Substitutions in a minibinder against a DUF192 domain

The site posed a problem of mixed chemistry. Aromatic and aliphatic side chains lay among charged ones and polar backbone groups, so a binder had to cover greasy surface while replacing the hydrogen bonds it took from water. The target was a DUF192 domain-containing protein from Comamonadaceae, and the binder was a largely helical chain of 84 residues.

Target sequence: MNLPRLILTLAESRIEALVARSEEDREQGLMECRSLGPDEGMLFVQDEAKEACFWMKDTPLDLSVAFIDEQGRILNVEDMEADSLESKCAAGPARYVLEMRLGWFGEHGIRAGDTIEGLPPLEGVTPPASPAAAA

Starting binder: SMDELKLEFLHFLGGRQLSNKKFAKKFDALFKELKESDDVEEKEEIFEEILDLVKDHVKDKVSEEEFDEFEEEARELFYEILAQ

Co-folded model of the target and the binder:
């Protein structure tokens, strides 16, 4: 099943993120995904700002995860090893979660306190133009 | 392995994320203790504590019958792992 894609800008870096908005898509995440391009990731759009915790259950990629508040500010960034079952949690109420390949944020000089542009508004946002998945 | 058992609990709990940080941290800590223990009786006590924690966590989302079915399966796997 294909997810919609969105272009996000972090400082001067641009990425393409798969967008997980539904409960089913958020629960699936990048499970069973074997590869990401160097500037590809997944953006989770939570149903409310909350201190979510993530596991790498069935997730065979090494990832860095940014927890992001409603204003688009990064609360914390965590590194998560492939298939790890140890949780990593938001440092405060996060409305978005962005997963990138391990080390991406550090390599681009992005850390807690930095702001992400292009984030979709809260619930009800029309997906960006991407190749249509069979509906 | 006890990672296999933890994975079965995570499948029951529903996926990649959970919104209850207190539960998630306690759950992880108990599984760490379970993995690190060398004593069968201690492992059994920790396993019961994990079951109690999860039962309390899902009590408003999952029927008692659904939890009891999971518990039976989880116990079978736990003792299968201990026998290895």
């Amino acid at each position: 099943m294909n997810l919609p894609r969105l272009i996000l800008t972090l400082a001067e870096s641009r990425i393409e993120a798969l967008v997980a908005r539904s409960e089913e898509d958020r629960e699936q995440g990048l499970m069973e995904c074997r590869s990401l391009g160097p500037d590809e990731g997944m953006l989770f759009v939570q149903d409310e700002a909350k201190e979510a915790c993530f596991w790498m259950k069935d997730t065979p990629l090494d990832l860095s995860v940014a927890f992001i508040d409603e204003q688009g500010r990064i609360l914390n960034v965590e590194d998560m090893e492939a298939d790890s079952l140890e949780s990593k949690c938001a440092a405060g109420p996060a409305r978005y979660v962005l997963e990138m390949r391990l080390g991406w944020f550090g390599e681009h000089g992005i850390r807690a306190g930095d702001t992400i542009e292009g984030l979709p508004p809260l619930e009800g946002v029309t997906p960006p133009a991407s190749p249509a998945a069979a509906a | 392995s006890m990672d296999e058992l933890k994975l079965e609990f995570l499948h029951f709990l529903g996926g990649r994320q959970l919104s209850n940080k207190k539960f998630a941290k306690k759950f992880d800590a108990l599984f760490k203790e379970l993995k690190e223990s060398d004593d069968v009786e201690e492992k059994e006590e920790i396993f019961e504590e994990i079951l109690d924690l999860v039962k309390d966590h899902v009590k408003d989302k999952v029927s008692e019958e659904e939890f009891d079915e999971f518990e039976e399966e989880a116990r079978e796997l736990f003792y299968e792992i201990l026998a290895q």

Nothing was measured in a laboratory: structures and outcomes alike were computed. Each variant was made from the best design so far, the baseline, and replaced it only by outperforming it. All substitutions were in the binder.

1. The first variant combined K6F, S19N and K21L. Lys6, in the binder's first helix, had packed on target Leu85 and hydrogen-bonded to its backbone, while loop residue Ser19 lay against target Lys50. Lys21, in the second helix, had touched target Glu51, Cys53 and Cys89, with a salt bridge to Glu51 and a hydrogen bond to the Ala90 backbone. Together, the substitutions seemed to hurt predicted binding. No reliable placement emerged. Losing the lysines' polar bonds may have mattered, but the effects could not be separated.

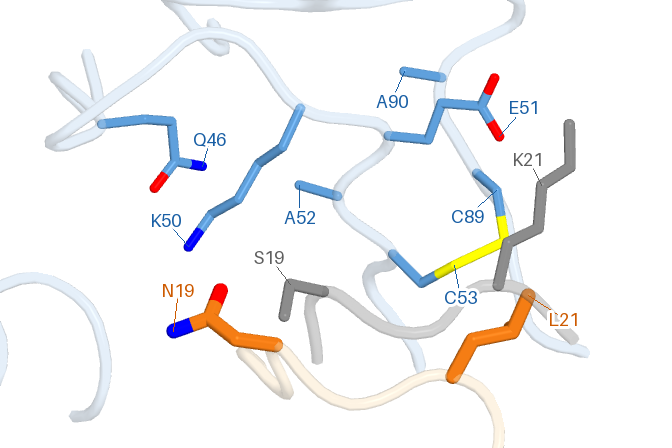
K21L and S19N near target Lys50, Glu51 and Cys89, with old side chains in gray, new ones in orange and target residues in blue. Dashes in these pictures mark polar contacts in a single prediction; the discussion ignores those that don't recur across predictions.

2. G14K, R16Y and L18Y all fell in the binder's loop. Gly14 had grazed target Glu27. Arg16 had paired backbones with target Glu27 and Trp55, touched Met31 and Thr59, and formed a salt bridge with Glu99. Leu18 had paired backbones with target Cys53 and packed on Trp55. Against the baseline, the variant tied on predicted affinity and was set aside. Lys14 and Tyr16 only brushed the target, but Tyr18 hydrogen-bonded to target Gln46 and packed on Lys50 and Ala52. A different arrangement apparently made up for the lost contacts.

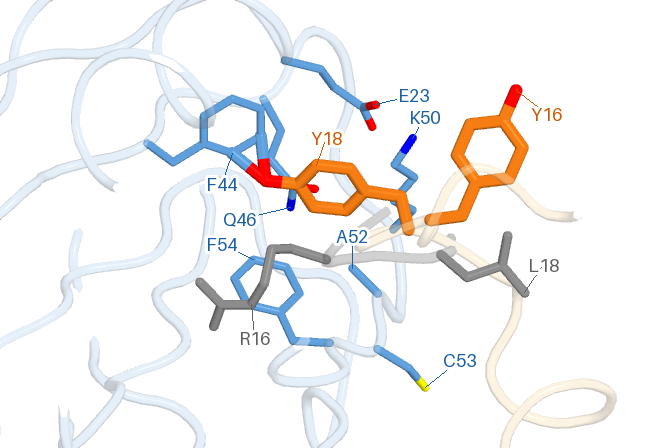
R16Y and L18Y near target Gln46, Lys50 and Phe54, with the old binder laid onto the new pose.

3. L18V shortened the loop residue that lay on target Trp55 and paired backbones with Cys53. The variant was predicted to perform better than the baseline and took its place. Val18 kept both interactions, and binder Arg16 gained packing on target Phe54. Valine branches close to the backbone and favors an extended chain, which may have suited pairing with this target strand.

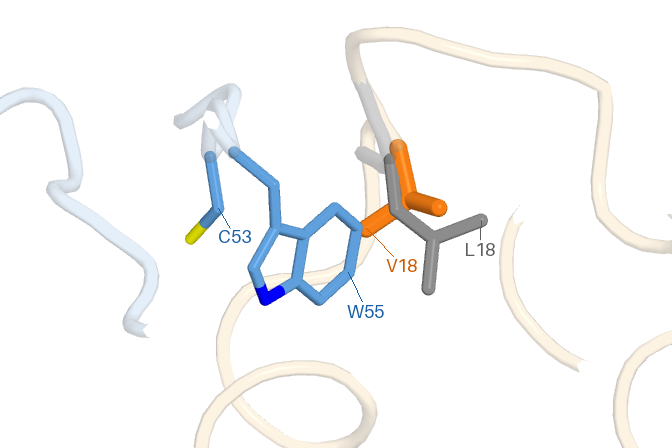
L18V beside target Cys53 and Trp55.

4. K6R changed the first-helix lysine that packed on target Leu85 and bonded to its backbone. The variant's predicted engagement with the target faded, and Lys6 stayed. The complex could not be modelled with confidence, leaving no contacts to interpret. Since arginine preserves the positive charge, lysine's reach or smaller tip probably counted too.

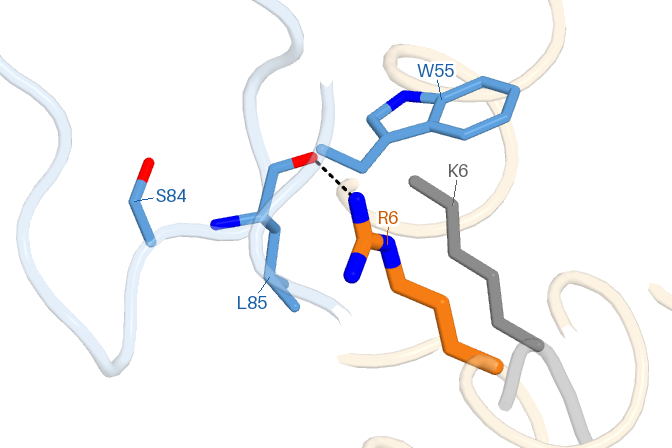
K6R near target Ser84, Leu85 and Trp55.

5. S19N was tried alone, at the loop serine resting on target Lys50. With it in place, predicted binding was stronger, and this became the baseline. Asn19 kept that packing and added a hydrogen bond to target Gln46, plausibly because its amide reached farther than a hydroxyl. The gain came although binder Lys21 lost its salt bridge and Arg16 its packing on target Trp55. The first variant had also contained S19N, a reminder that a group of substitutions can hide a useful one.

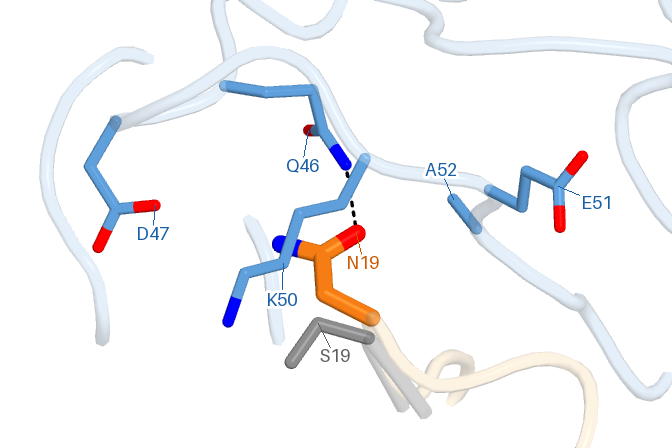
S19N among target Gln46, Lys50 and Ala52.

6. F12I replaced a first-helix aromatic residue that had no steady contact with the target. It seemed to help predicted binding and was carried forward. Ile12 made no steady contact either, but binder Asp28 now packed on target Trp55, and binder Lys61 formed salt bridges with target Glu23 and Glu27. Meanwhile, binder His11 left target Lys57, and Arg16 and Lys21 lost their bonds to the backbones of target Glu27 and Ala90, respectively. The effect was presumably indirect, perhaps a change in how the binder's helices settled.

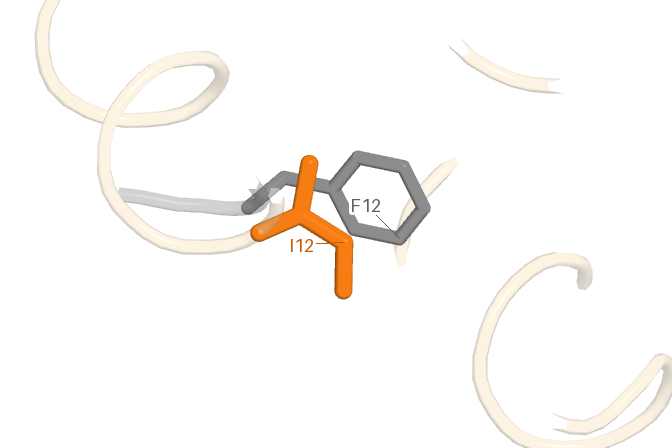
F12I, with no target residue close enough to be drawn.

7. L10I, Q17H and N19H came together. Leu10, in the first helix, had packed on target Trp55 and Lys57. In the loop, Gln17 had bonded to target Gln46 and lain on Phe54, while Asn19 touched Lys50 and by now bonded to the Glu48 backbone. The variant lost heavily to the baseline on predicted affinity. It had no dependable pose. Histidine rings may have been poor stand-ins for the amides, although the isoleucine could equally have been responsible.

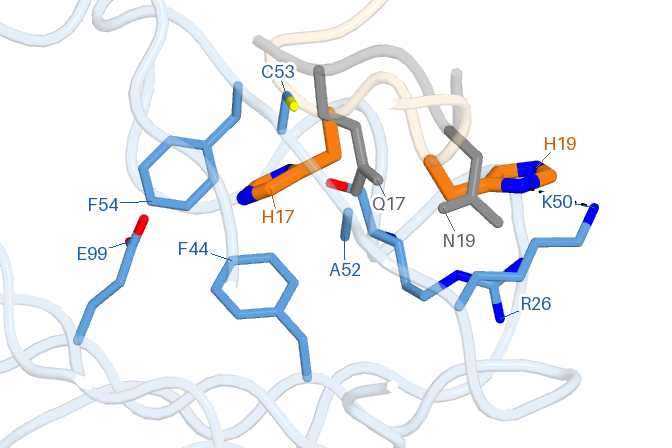
Q17H and N19H near target Lys50, Ala52 and Phe54.

8. R16L altered the loop arginine that touched target Met31, hydrogen-bonded to Thr59 and the Trp55 backbone, and formed a salt bridge with Glu99. The variant was predicted to perform far worse than the baseline. Leu16 kept the backbone pairing and packed on target Arg26, Trp55 and Lys57, but the side-chain bonds vanished, and binder Leu10, Lys21 and Lys25 also lost contacts. Hydrocarbon apparently could not replace arginine's polar network in this arrangement. The earlier tie with tyrosine had involved other substitutions and different loop contacts.

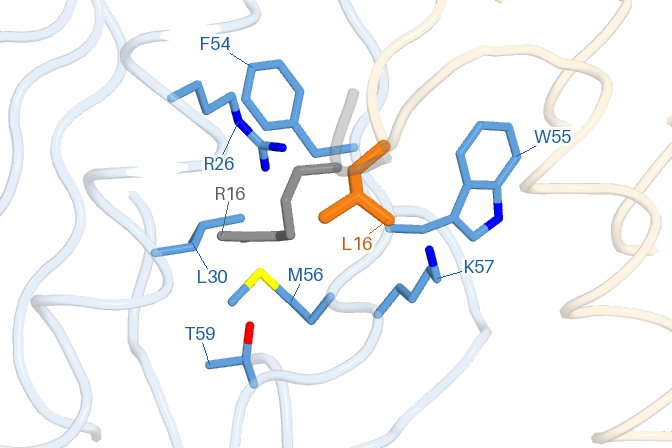
R16L among target Arg26, Trp55, Lys57 and Thr59.

9. D3I put a hydrophobic side chain near the start of the first helix, where Asp3 had packed on target Leu85. Engagement with the target was predicted to weaken, so Asp3 remained. Ile3 only skimmed Leu85, so the extra hydrocarbon bought no packing. Aspartate also tends to stabilize the beginning of a helix, which may have contributed.

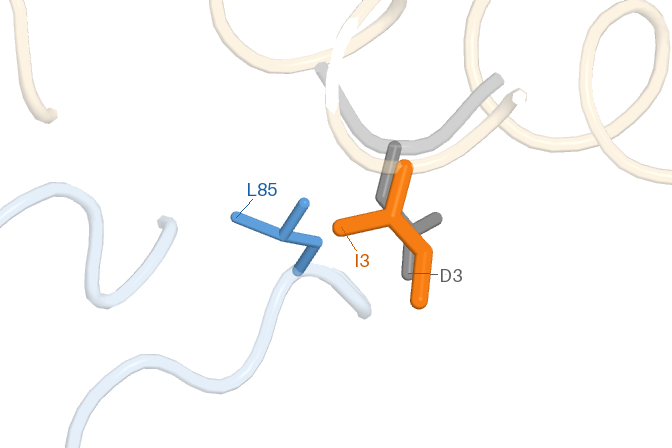
D3I beside target Leu85.

10. This variant combined R16H, Q17S and A24R. In the binder's loop, Arg16 had bonded to target Trp55, Thr59 and Glu99, and Gln17 to Gln46. Ala24, in the second helix, had sat against target Cys53 and Trp55. With these in place, predicted binding was much weaker than for the baseline. No convincing complex was found. Shorter loop residues may have missed their partners, or arginine may have crowded the alanine's space, but neither idea was tested alone.

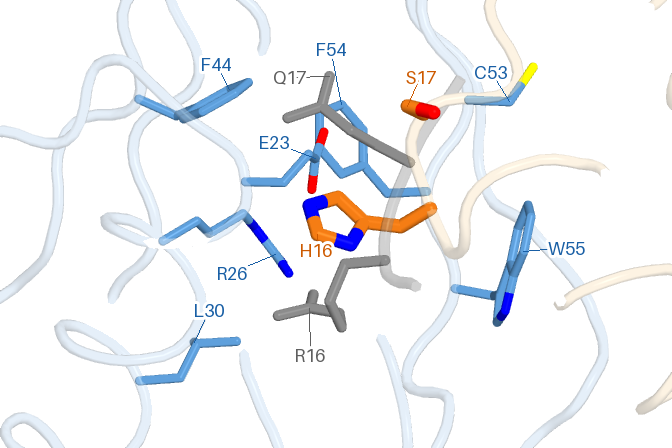
R16H and Q17S near target Phe44, Phe54 and Trp55.

11. K6A cut back the lysine that lay along target Leu85 and bonded to its backbone. It seemed to hurt predicted binding greatly and was dropped. Ala6 still touched Leu85 but could not make the hydrogen bond. Binder Asp3 and Leu7 came off Leu85, and Arg16 lost its bond to target Thr59, while Leu7 and Asp28 found new packing. Taken with K6R, this suggested that lysine's particular length and tip helped to position the helix.

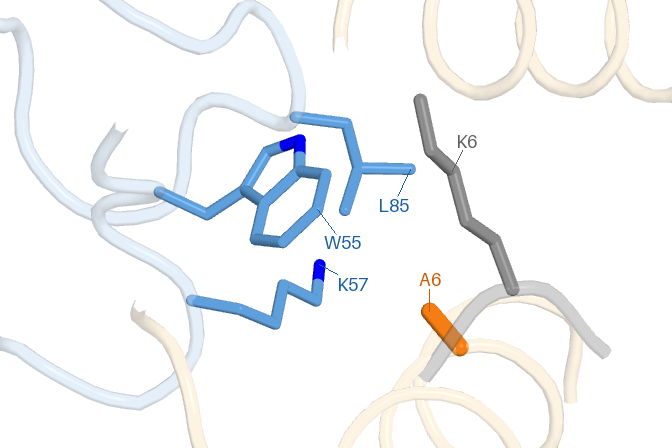
K6A near target Trp55, Lys57 and Leu85.

12. N20D, K26R and K43A lay at or beyond the rim of the interface. Loop residue Asn20 had just brushed target Glu51, while Lys26 and Lys43, in the binder's second and third helices, had no steady target contact. The variant won on predicted affinity, and all three substitutions entered the baseline. Asp20 still only brushed Glu51, and the other positions remained out of steady contact. The contacts did not explain the gain, and no single substitution could be credited.

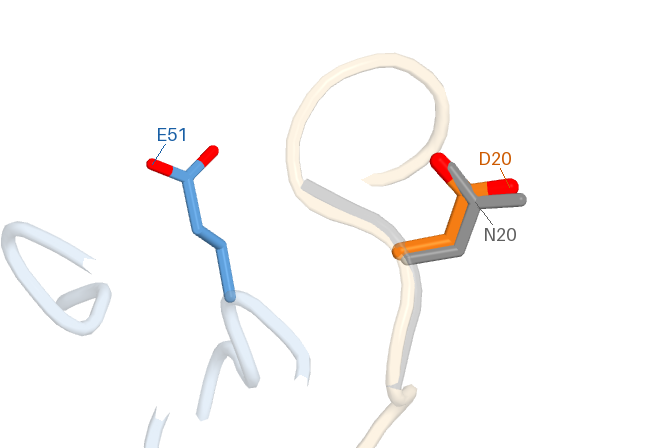
N20D beside target Glu51.

13. E41D shortened an acidic residue in the third helix that had no steady target contact. The variant was predicted to perform worse than the baseline. Asp41 also stayed off the target, yet binder Asn19 lost its bond to the target's Glu48 backbone. Aspartate generally supports the body of a helix less well than glutamate, but the link to the loop was unclear.

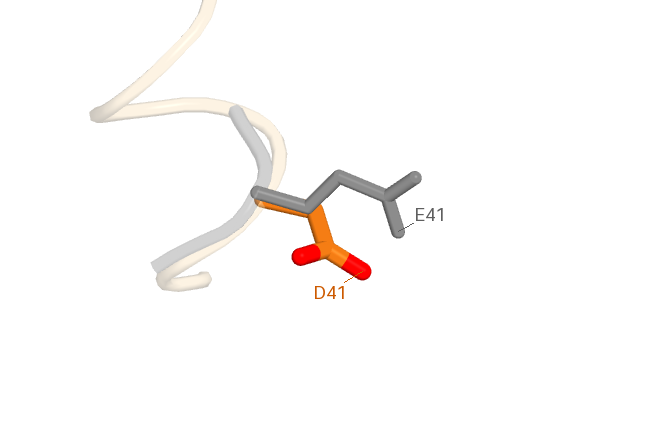
E41D, with no target residue near enough to be shown.

14. Q17N took a methylene from the loop glutamine that bonded to target Gln46 and packed on Phe54. Predicted engagement with the target fell sharply, and Gln17 was retained. Asn17 stayed on Phe54 but bonded to the backbone of target Arg26, while binder Asn19 switched from the Glu48 backbone to Gln46. The shorter amide probably could not span the original distance, and the loop's bonds rearranged.

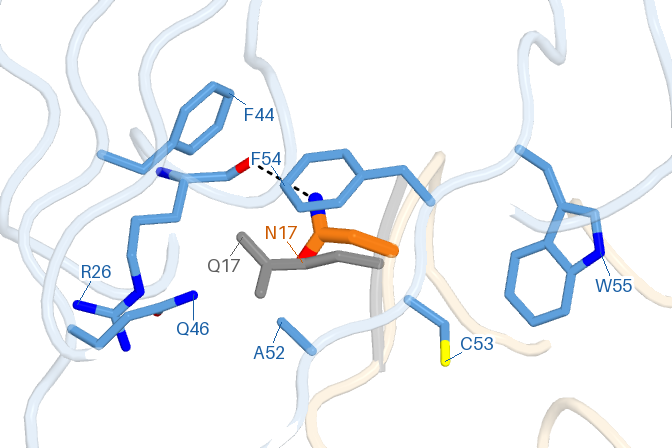
Q17N among target Arg26, Gln46 and Phe54.

15. L10E introduced a charge where the first-helix leucine had packed on target Trp55 and Lys57. With it in place, predicted binding was far weaker than for the baseline. Glu10 still touched Trp55 but formed no salt bridge with Lys57, against which binder His11 now packed. Binder Ala24 and Asp28 lost interactions with Trp55, and Asn19 lost its bond to target Glu48. A carboxylate was probably costly to bury beside the indole ring.

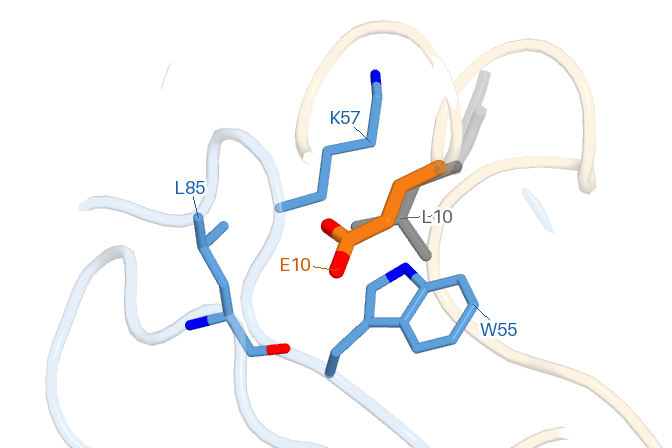
L10E near target Trp55, Lys57 and Leu85.

16. D28T replaced the second-helix aspartate that hydrogen-bonded to target Trp55 and to both the side chain and backbone of Ser87. It seemed to damage predicted binding severely and was not kept. Thr28 scarcely reached Ser87, and binder Ala24 and Phe27 came away from Trp55, although Gly15 gained a backbone bond to it. A carboxylate can accept bonds from several donors at once, a role that threonine's hydroxyl apparently could not fill.

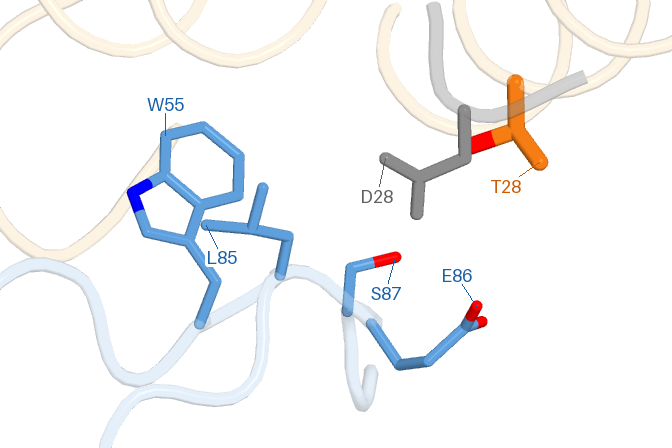
D28T near target Trp55, Glu86 and Ser87.

17. V18I added a carbon to the loop valine that paired backbones with target Cys53 and packed on Trp55. Against the baseline, it lost by a wide margin on predicted affinity. Ile18 kept both interactions, but binder Asn19 traded the target's Glu48 backbone for Gln46. These contacts hardly explained so large a loss. Since leucine had also trailed valine, space was perhaps tight in this arrangement; the earlier tyrosine had lain against different target residues.

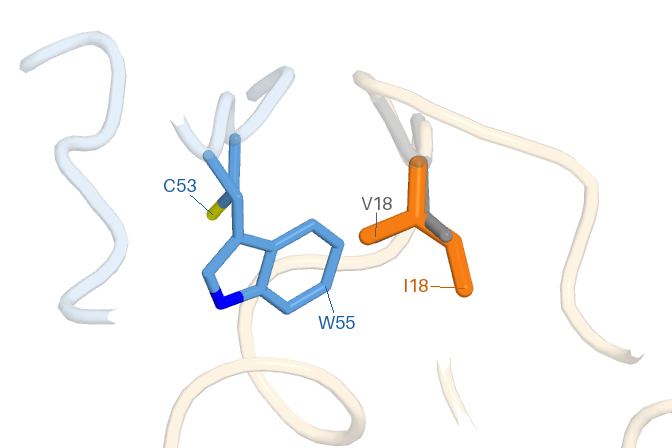
V18I beside target Cys53 and Trp55.

18. G15N, R16I and K25Y were made together. In the loop, Gly15 had grazed target Glu27 and Lys57, and Arg16 had bonded to Trp55, Thr59 and Glu99. Lys25, in the second helix, had lightly touched target Cys89. The variant was predicted to perform much worse than the baseline. Asn15 packed on target Glu27, Ile16 on Phe44 and Phe54, and Tyr25 on Cys89. However, arginine's side-chain bonds were gone, as were polar contacts from binder Asn19, Lys21 and Lys61. The result echoed R16L, though the other substitutions may have contributed.

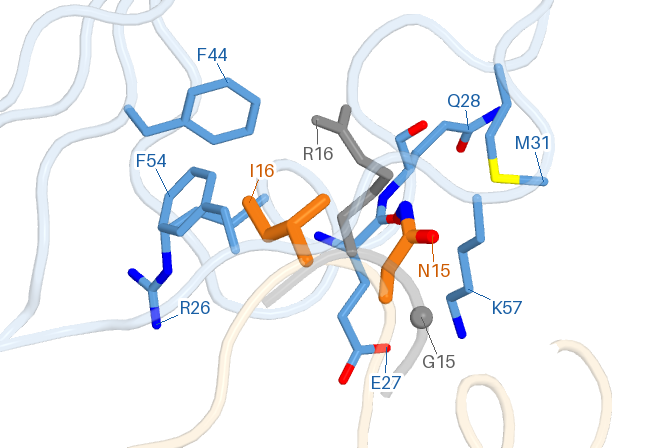
R16I and G15N near target Glu27, Phe44 and Phe54.

19. This variant carried L7A, R16M and D28W. Leu7, in the first helix, had packed on target Lys57 and Leu85. Arg16 had bonded to target Trp55, Thr59 and Glu99, and Asp28 to Trp55 and Ser87. Predicted engagement with the target dropped steeply, and the baseline stood. No trustworthy pose remained. Losing both polar anchors was a plausible cause, consistent with the single substitutions at those positions, but the smaller residue at position 7 could also have mattered.

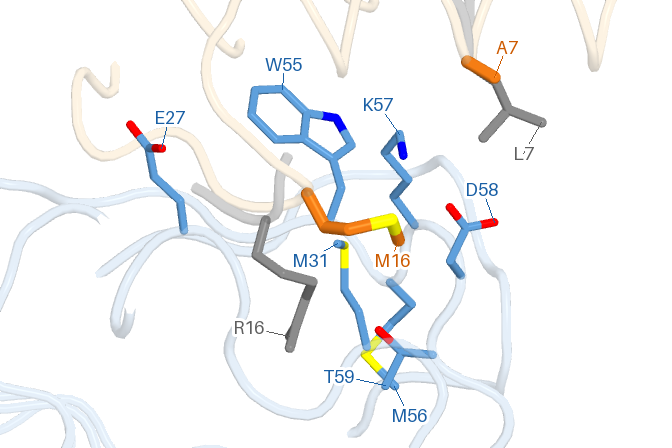
R16M and L7A near target Met31, Trp55 and Lys57, with the variant laid onto the earlier design's pose.

The best design overall was variant 12, carrying F12I, L18V, S19N, N20D, K26R and K43A. Its modelled interface was confident, and it was predicted to bind far better than the starting design.

Final binder: SMDELKLEFLHILGGRQVNDKKFAKRFDALFKELKESDDVEEAEEIFEEILDLVKDHVKDKVSEEEFDEFEEEARELFYEILAQ

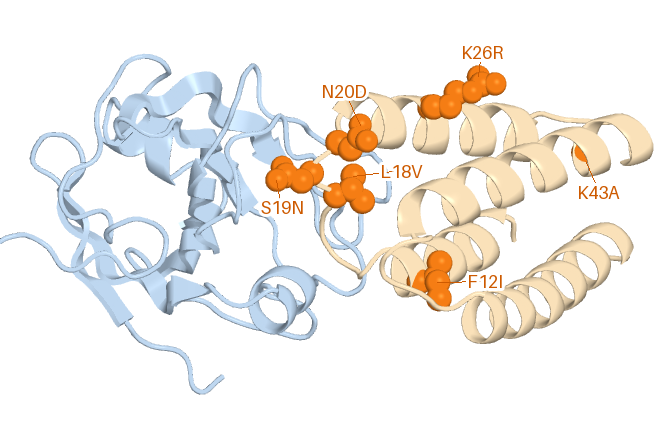
The whole final complex, with the target in pale blue, the binder in pale orange and side chains that differ from the start as orange spheres.

The predictions favored a binder that surrounded target Trp55 with Leu10, Val18, Ala24 and Phe27, and that held it and target Ser87 through the carboxylate of Asp28. Along the target's strand, they favored backbone pairing from binder positions 16 and 18, with a compact valine at 18. The loop did best with arginine at 16, reaching target Thr59 and Glu99, glutamine at 17 for target Gln46, and asparagine at 19 near target Glu48 and Lys50. At target Leu85, the preference was for lysine at binder position 6 and aspartate at 3. Binder Lys21 and Lys61 added contacts at the edges, though neither was tested alone.

The predictions argued against a negative charge at position 10, larger aliphatic residues at 18, a shorter amide at 17, and trading the polar anchors for hydrocarbon. Even conservative substitutions could be costly, and positions away from the target could shift the result either way. Above all, they favored close packing around the tryptophan, secured by polar side chains of the right length.